# Designing a minibinder against a DUF4440 domain-containing protein

The surface covered on this target, a DUF4440 domain-containing protein from Pseudomonadota, spans a helix, several strands and nearby loops. It combines a hydrophobic patch of alanines and leucines with polar and charged side chains, notably arginines. The binder is a 67-residue miniprotein that meets it with two helices.

Target sequence: MNEPNPYFQEVVDAHVDIERWLSGRAEHGLLPALLERFSPHFSMVAARGAALDRAGLDALFRQGRGQRSGLRIEIDELKQIGAWRDGAVIGYRETQTDGEGRSNTRRSTVVFERDAASRIVWRHLHETLLGA

Starting binder: NQDEDDEIIRKLLEIMFKLFMAMEFLYIRAQNTKDPKVKKKLRRLADKFLDMYNEVNRIKQEYKKRQ

All structures and binding effects described here are computed, not measured. Each round makes paired substitutions in the template, meaning the best design so far.

At the start, binder helix 1 reaches from the target's helix (A55, L60, Q63) to its strand residues R102, N104 and R106. Binder helix 2 follows the target from R48 to D53.

## Round 1: R43→M/Y53→A

R43→M/Y53→A gives a large predicted loss. In helix 2, Y53 rests against target A50 and hydrogen-bonds to the backbone of target A51, whereas R43 only grazes target R48. The variant cannot be placed reliably on the target. Removing the tyrosine is the likelier cause, though the pair does not isolate it.

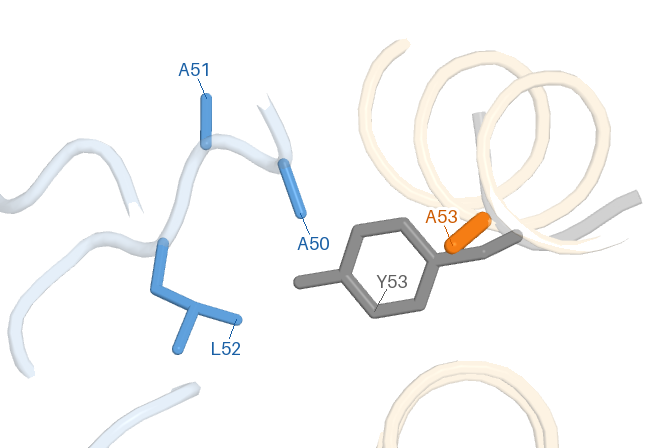
Y53→A beside target A50, A51 and L52, with the old side chain gray, the new one orange and target residues blue. Each close-up shows one of several predicted models, with close polar atoms joined by dashes; the description keeps to bonds found in a majority of the models.

## Round 2: E24→S/I28→Q

The calculation strongly disfavors E24→S/I28→Q. In helix 1, E24 forms a salt bridge with target R106, and I28 lies against target N104. Serine lacks glutamate's charge and reach, while glutamine makes a hydrophobic position polar. No dependable binding mode emerges, and either change could be responsible.

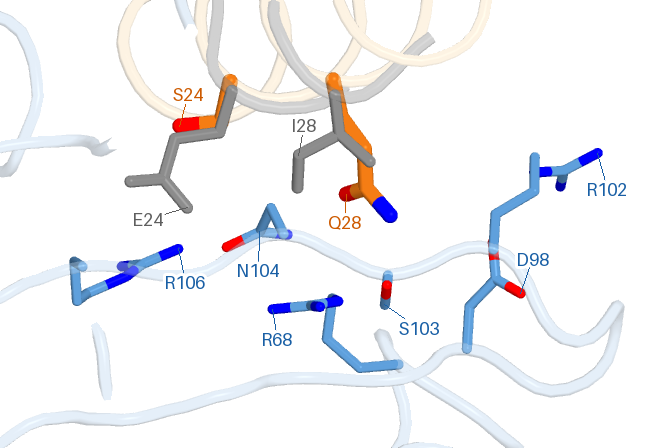
E24→S and I28→Q near target R102, N104 and R106.

## Round 3: F20→L/Y53→V

Predicted affinity decreases sharply with F20→L/Y53→V. From helix 1, F20 covers the hydrophobic patch of target A46, A50, L52 and L60, which Y53 also reaches from helix 2. With both rings replaced by smaller aliphatic groups, the binder's position becomes uncertain, perhaps because too little packing remains and valine cannot make tyrosine's side-chain hydrogen bond.

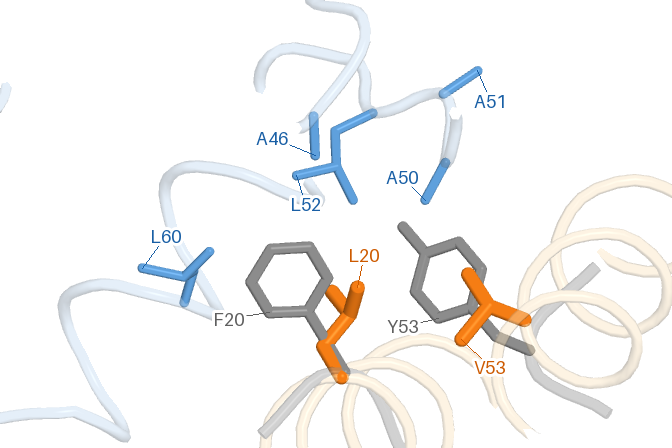
F20→L and Y53→V at target A46, A50, A51, L52 and L60.

## Round 4: I28→N/N32→H

I28→N/N32→H is about level with the template by the score and is not carried forward. Binder position 28 trades packing against target N104 for a hydrogen bond to target R48. H32 still meets target R102 but lacks asparagine's bond to the backbone of target S103.

Binder E24 switches its salt bridge from target R106 to R48, while F20 leaves target L52 and Q31 loses its bond to target L130. The new interactions may roughly offset those given up.

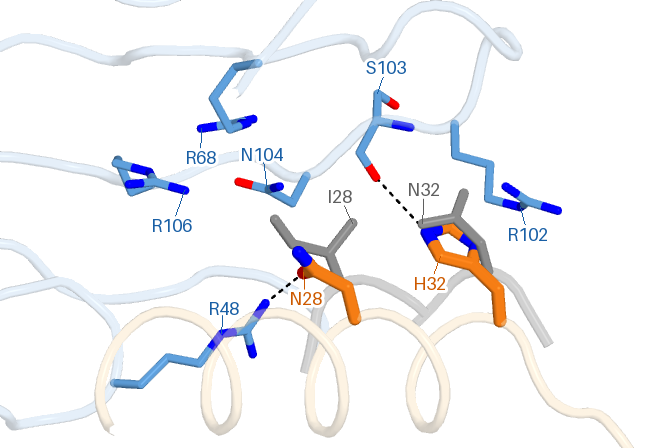
I28→N and N32→H with target R48, R102, S103 and N104.

## Round 5: E14→Q/D47→L

E14→Q/D47→L brings a predicted loss. In helix 1, Q14 leans on target Q63 as the glutamate does. In helix 2, leucine removes the salt bridge from D47 to target R48 and finds no lasting partner. That arginine also parts from binder L50 and meets M23 and E24 instead. The contacts suggest that helix 2's hold on it is worth keeping.

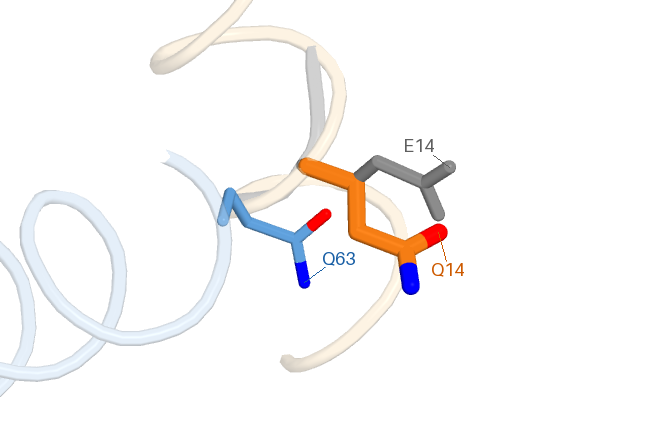
E14→Q next to target Q63.

## Round 6: F20→L/Y53→S

By the score, F20→L/Y53→S is far inferior. As in round 3, both aromatic rings over target A50 are removed, and no trustworthy complex results. Serine retains a hydroxyl but is probably too short to reproduce either tyrosine's packing or its bond to the backbone of target A51.

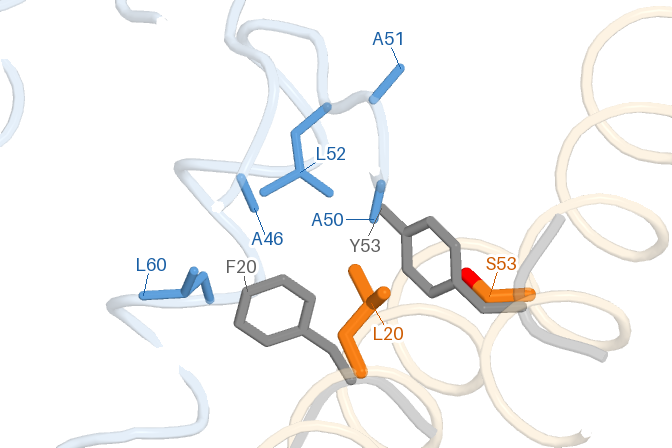
F20→L and Y53→S facing target A46, A50, A51, L52 and L60.

## Round 7: I28→Q/R29→W

With I28→Q/R29→W, predicted affinity decreases. Binder Q28 hydrogen-bonds to target D98 in place of the isoleucine's packing against target N104. Replacing R29 removes a positive charge close to target R102, but also the packing between the arginines, and tryptophan makes no stable contact. The lost packing may outweigh both the new bond and the relief of repulsion.

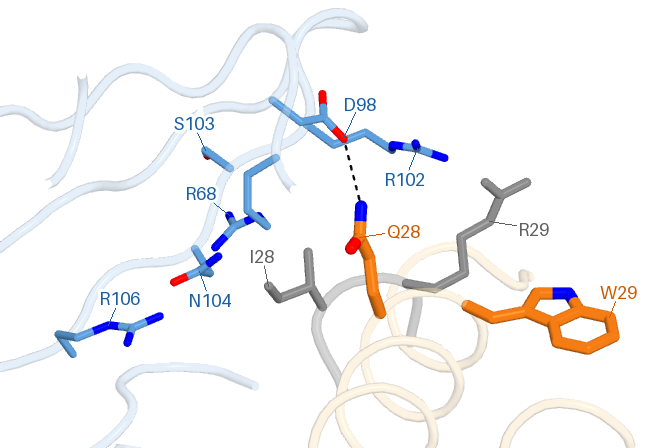
I28→Q and R29→W near target D98, R102 and N104.

## Round 8: F17→K/Q61→D

F17→K/Q61→D is disfavored by the calculation. In helix 1, lysine keeps the phenylalanine's contacts with target L60 and Q63 but not G64, and brings a charge near a hydrophobic side chain. In helix 2, D61 puts a negative charge beside target D53, which the glutamine only brushes. Either could be costly, despite new contacts from binder M21 to target Q67 and from binder N57 to the backbone of target A51.

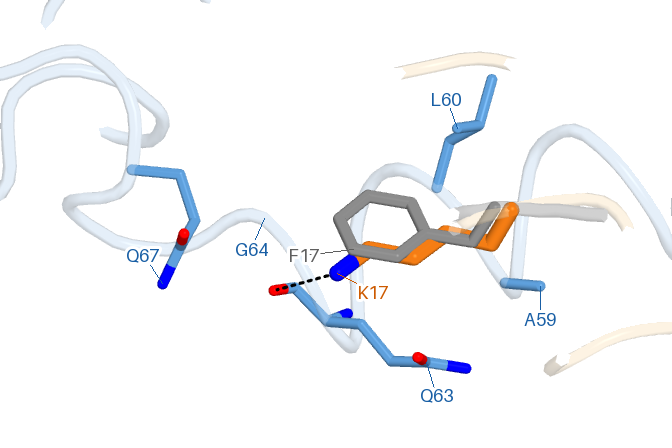
F17→K against target L60, Q63, G64 and Q67.

## Round 9: D6→R/M23→E

D6→R/M23→E yields a predicted gain, and both substitutions enter the template. In helix 1, M23 scarcely reaches target A47 and A50, whereas E23 lies along target R48 and forms a salt bridge with it. Binder N57 gains a bond to the backbone of target A51, and F20 slips off target L52.

Binder position 6 has no persistent target contact in either form. The new charge pair is therefore the more plausible explanation, though it is not tested alone.

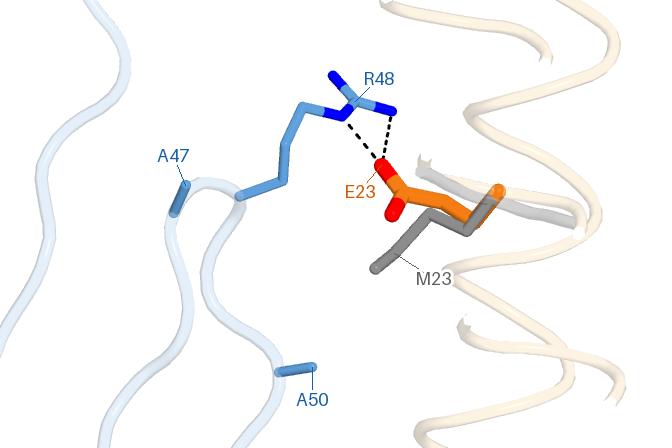
M23→E beside target A47, R48 and A50.

## Round 10: R29→I/N32→I

A large predicted loss follows R29→I/N32→I. Binder I29 removes the like charge near target R102 but engages nothing. I32 still touches that arginine, yet its side chain cannot hydrogen-bond. Along helix 1, E24 loses target R106, I28 loses target N104, and Q31 loses its bond to target L130. The isoleucines appear to unsettle this end of the helix on a polar surface.

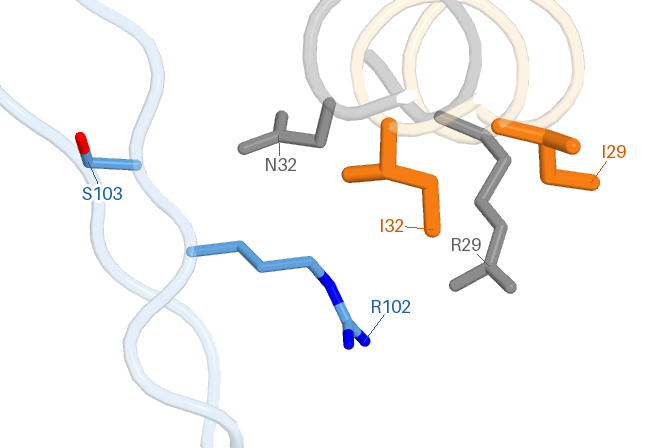
R29→I and N32→I near target R102 and S103.

## Round 11: E14→D/E24→K

E14→D/E24→K is inferior to the template by the score. The shorter binder D14 hardly reaches target Q63. At binder position 24, the salt bridge gives way to a positive charge near target R68 and R106, and Q31's bond to target L130 disappears. Reversing the charge beside these arginines is the most likely cost.

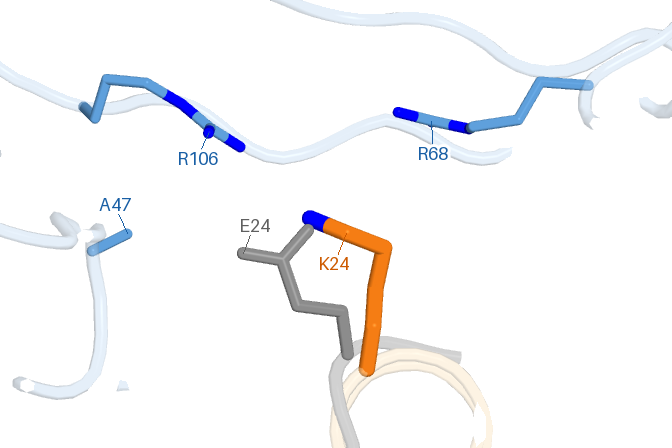
E24→K with target A47, R68 and R106.

## Round 12: F20→A/I28→L

Predicted affinity decreases steeply for F20→A/I28→L. Alanine gives up the phenylalanine's packing against target A46, A50 and L60, with no new contact in return. Binder L28 still meets target N104, although Q31 loses its bond to target L130. Uncovering the hydrophobic patch is a reasonable explanation, but leucine's different shape may contribute.

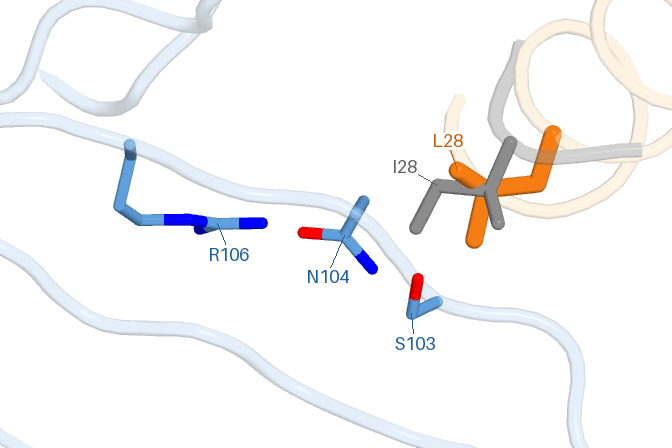
I28→L beside target S103, N104 and R106.

## Round 13: E14→Y/E23→S

The calculation disfavors E14→Y/E23→S. Binder Y14 keeps the contact with target Q63 without finding further partners. S23 hydrogen-bonds to target R48 but gives up the glutamate's packing and salt bridge. Together with round 9, this suggests that an acid suits the position better than a neutral side chain.

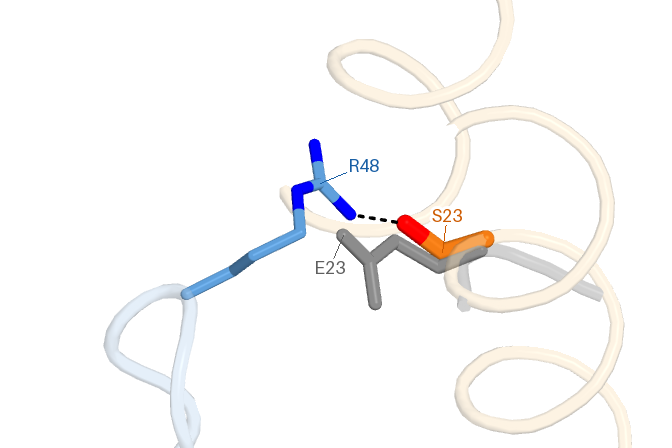
E23→S next to target R48.

## Round 14: Y27→F/A46→I

Y27→F/A46→I produces a large predicted loss. The local contacts do not explain it: F27 in helix 1 still lies against target R48 and L129, and position 46 in helix 2 still only skims that arginine. Elsewhere, binder I28, L50 and N57 lose their contacts with target N104, R48 and A51, respectively. The missing hydroxyl or the added bulk may shift how the binder sits.

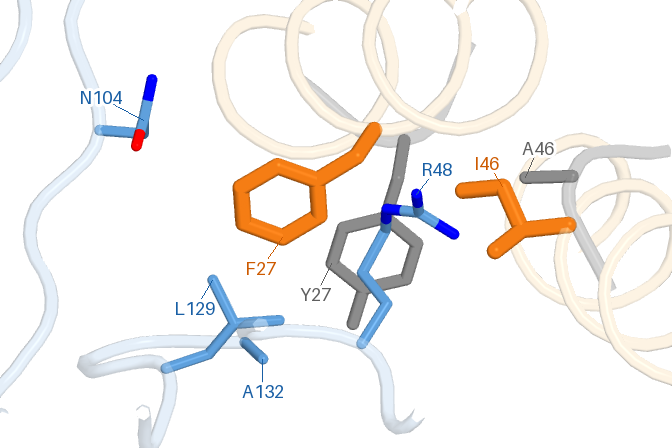
Y27→F and A46→I with target R48, N104, L129 and A132.

## Round 15: F17→T/N32→H

F17→T/N32→H is superior by the score and becomes the template. The compact T17 fits against target A59, L60 and Q63. Nearby, binder L13 gains target A59, and M21 gains target L60 and Q67. Binder H32 keeps target R102, adding packing against target S103 and a hydrogen bond to its backbone. In helix 2, N57 loses its bond to target A51 and K60 its salt bridge with target D53.

A closer fit of helix 1 may account for the predicted gain. Histidine does not make that backbone bond in round 4, so its effect seems to depend on its neighbors.

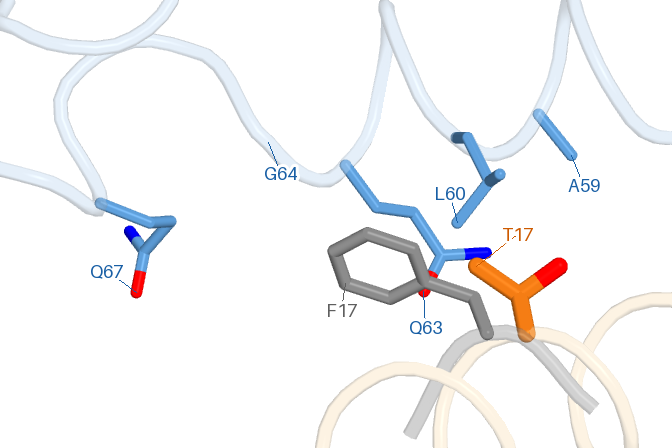
F17→T against target A59, L60, Q63 and G64.

## Round 16: Y27→D/Y53→F

Predicted affinity decreases with Y27→D/Y53→F. Binder D27 forms a salt bridge with target R48 but no longer reaches target L129. F53 spreads over target A50, A51 and L52 yet lacks the hydroxyl for the backbone hydrogen bond. Although binder K60 also regains target D53, the added salt bridges apparently do not make up for replacing the tyrosines.

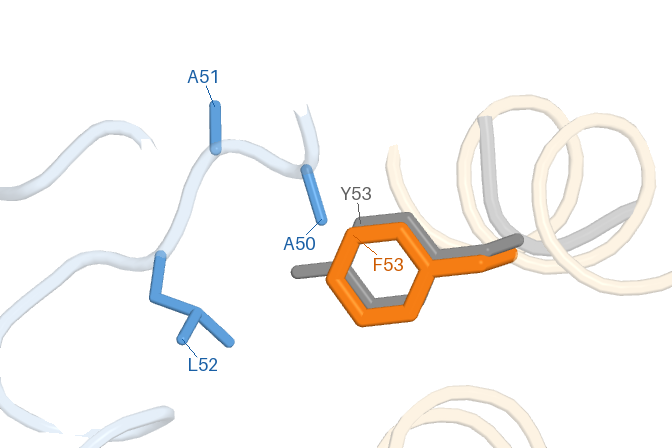
Y53→F over target A50, A51 and L52.

## Round 17: F20→V/K60→Y

F20→V/K60→Y is favored by the calculation, and both substitutions are kept. Binder V20 makes only glancing contact with target A50 and L60. In helix 2, however, Y60 packs against target D53 and hydrogen-bonds to it, where the template's lysine hardly engages. Binder Y53 extends its packing to target A51 and L52, and the backbone of binder A46 bonds to target R48, while M21 leaves target Q67.

Better seating of helix 2 may compensate for the smaller residue at position 20. The phenylalanine is dispensable in this setting, but that does not show valine to be helpful in itself.

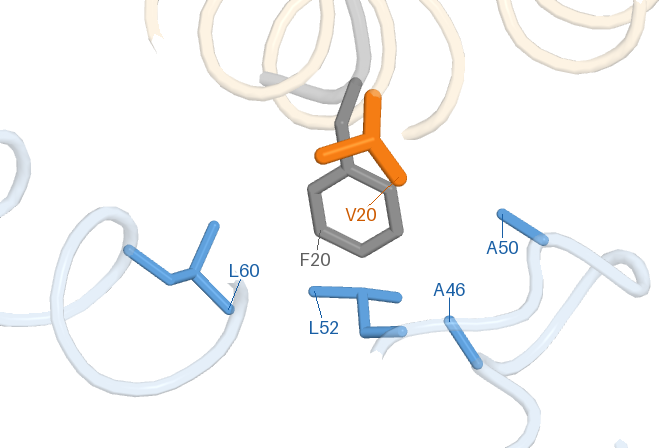
F20→V near target A46, A50, L52 and L60.

## The resulting design

The best design is that of round 17, carrying D6→R/F17→T/F20→V/M23→E/N32→H/K60→Y. It shows a large predicted gain over the start, and its interface is modelled with confidence.

Final binder: NQDEDREIIRKLLEIMTKLVMAEEFLYIRAQHTKDPKVKKKLRRLADKFLDMYNEVNRIYQEYKKRQ

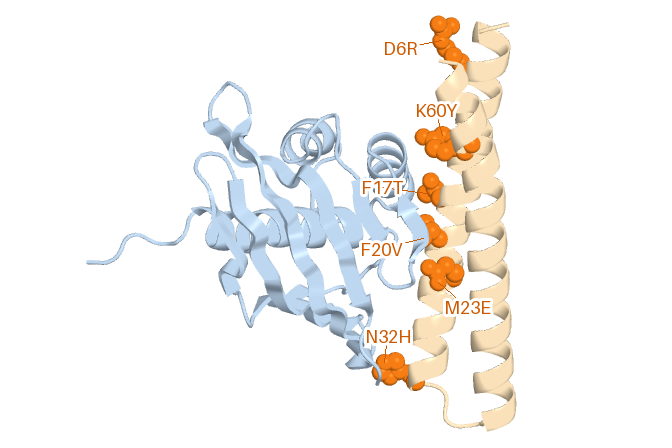
The final complex, with the target pale blue, the binder pale orange and side chains that differ from the start as orange spheres.

## What this target wants from a binder

Because the substitutions come in pairs, preferences at single positions are inferences. The predictions favor acids facing the target's arginines: binder E23 and D47 for target R48, and E24 for target R106. They also favor packing around target R48 from binder L50 and Y27, the latter reaching target L129 as well.

In helix 2, they favor tyrosine at 53, which both covers the target strand and bonds to its backbone. Binder N57 bonds to the same backbone, while Y60 and K64 engage target D53. In helix 1, the favored arrangement sets L13, a compact T17 and M21 against the target helix, I28 against target N104, and the polar Q31 and H32 at the backbones of target L130 and S103.

The predictions argue against removing or reversing the acids at binder 23, 24 and 47, replacing either original tyrosine, or putting an acid beside target D53. Designs with a hydrophobic residue at 29 are also disfavored, even though they remove a like-charge pairing. Shrinking binder F20 calls for caution, as it is favored only where Y53 is retained and helix 2 gains contacts.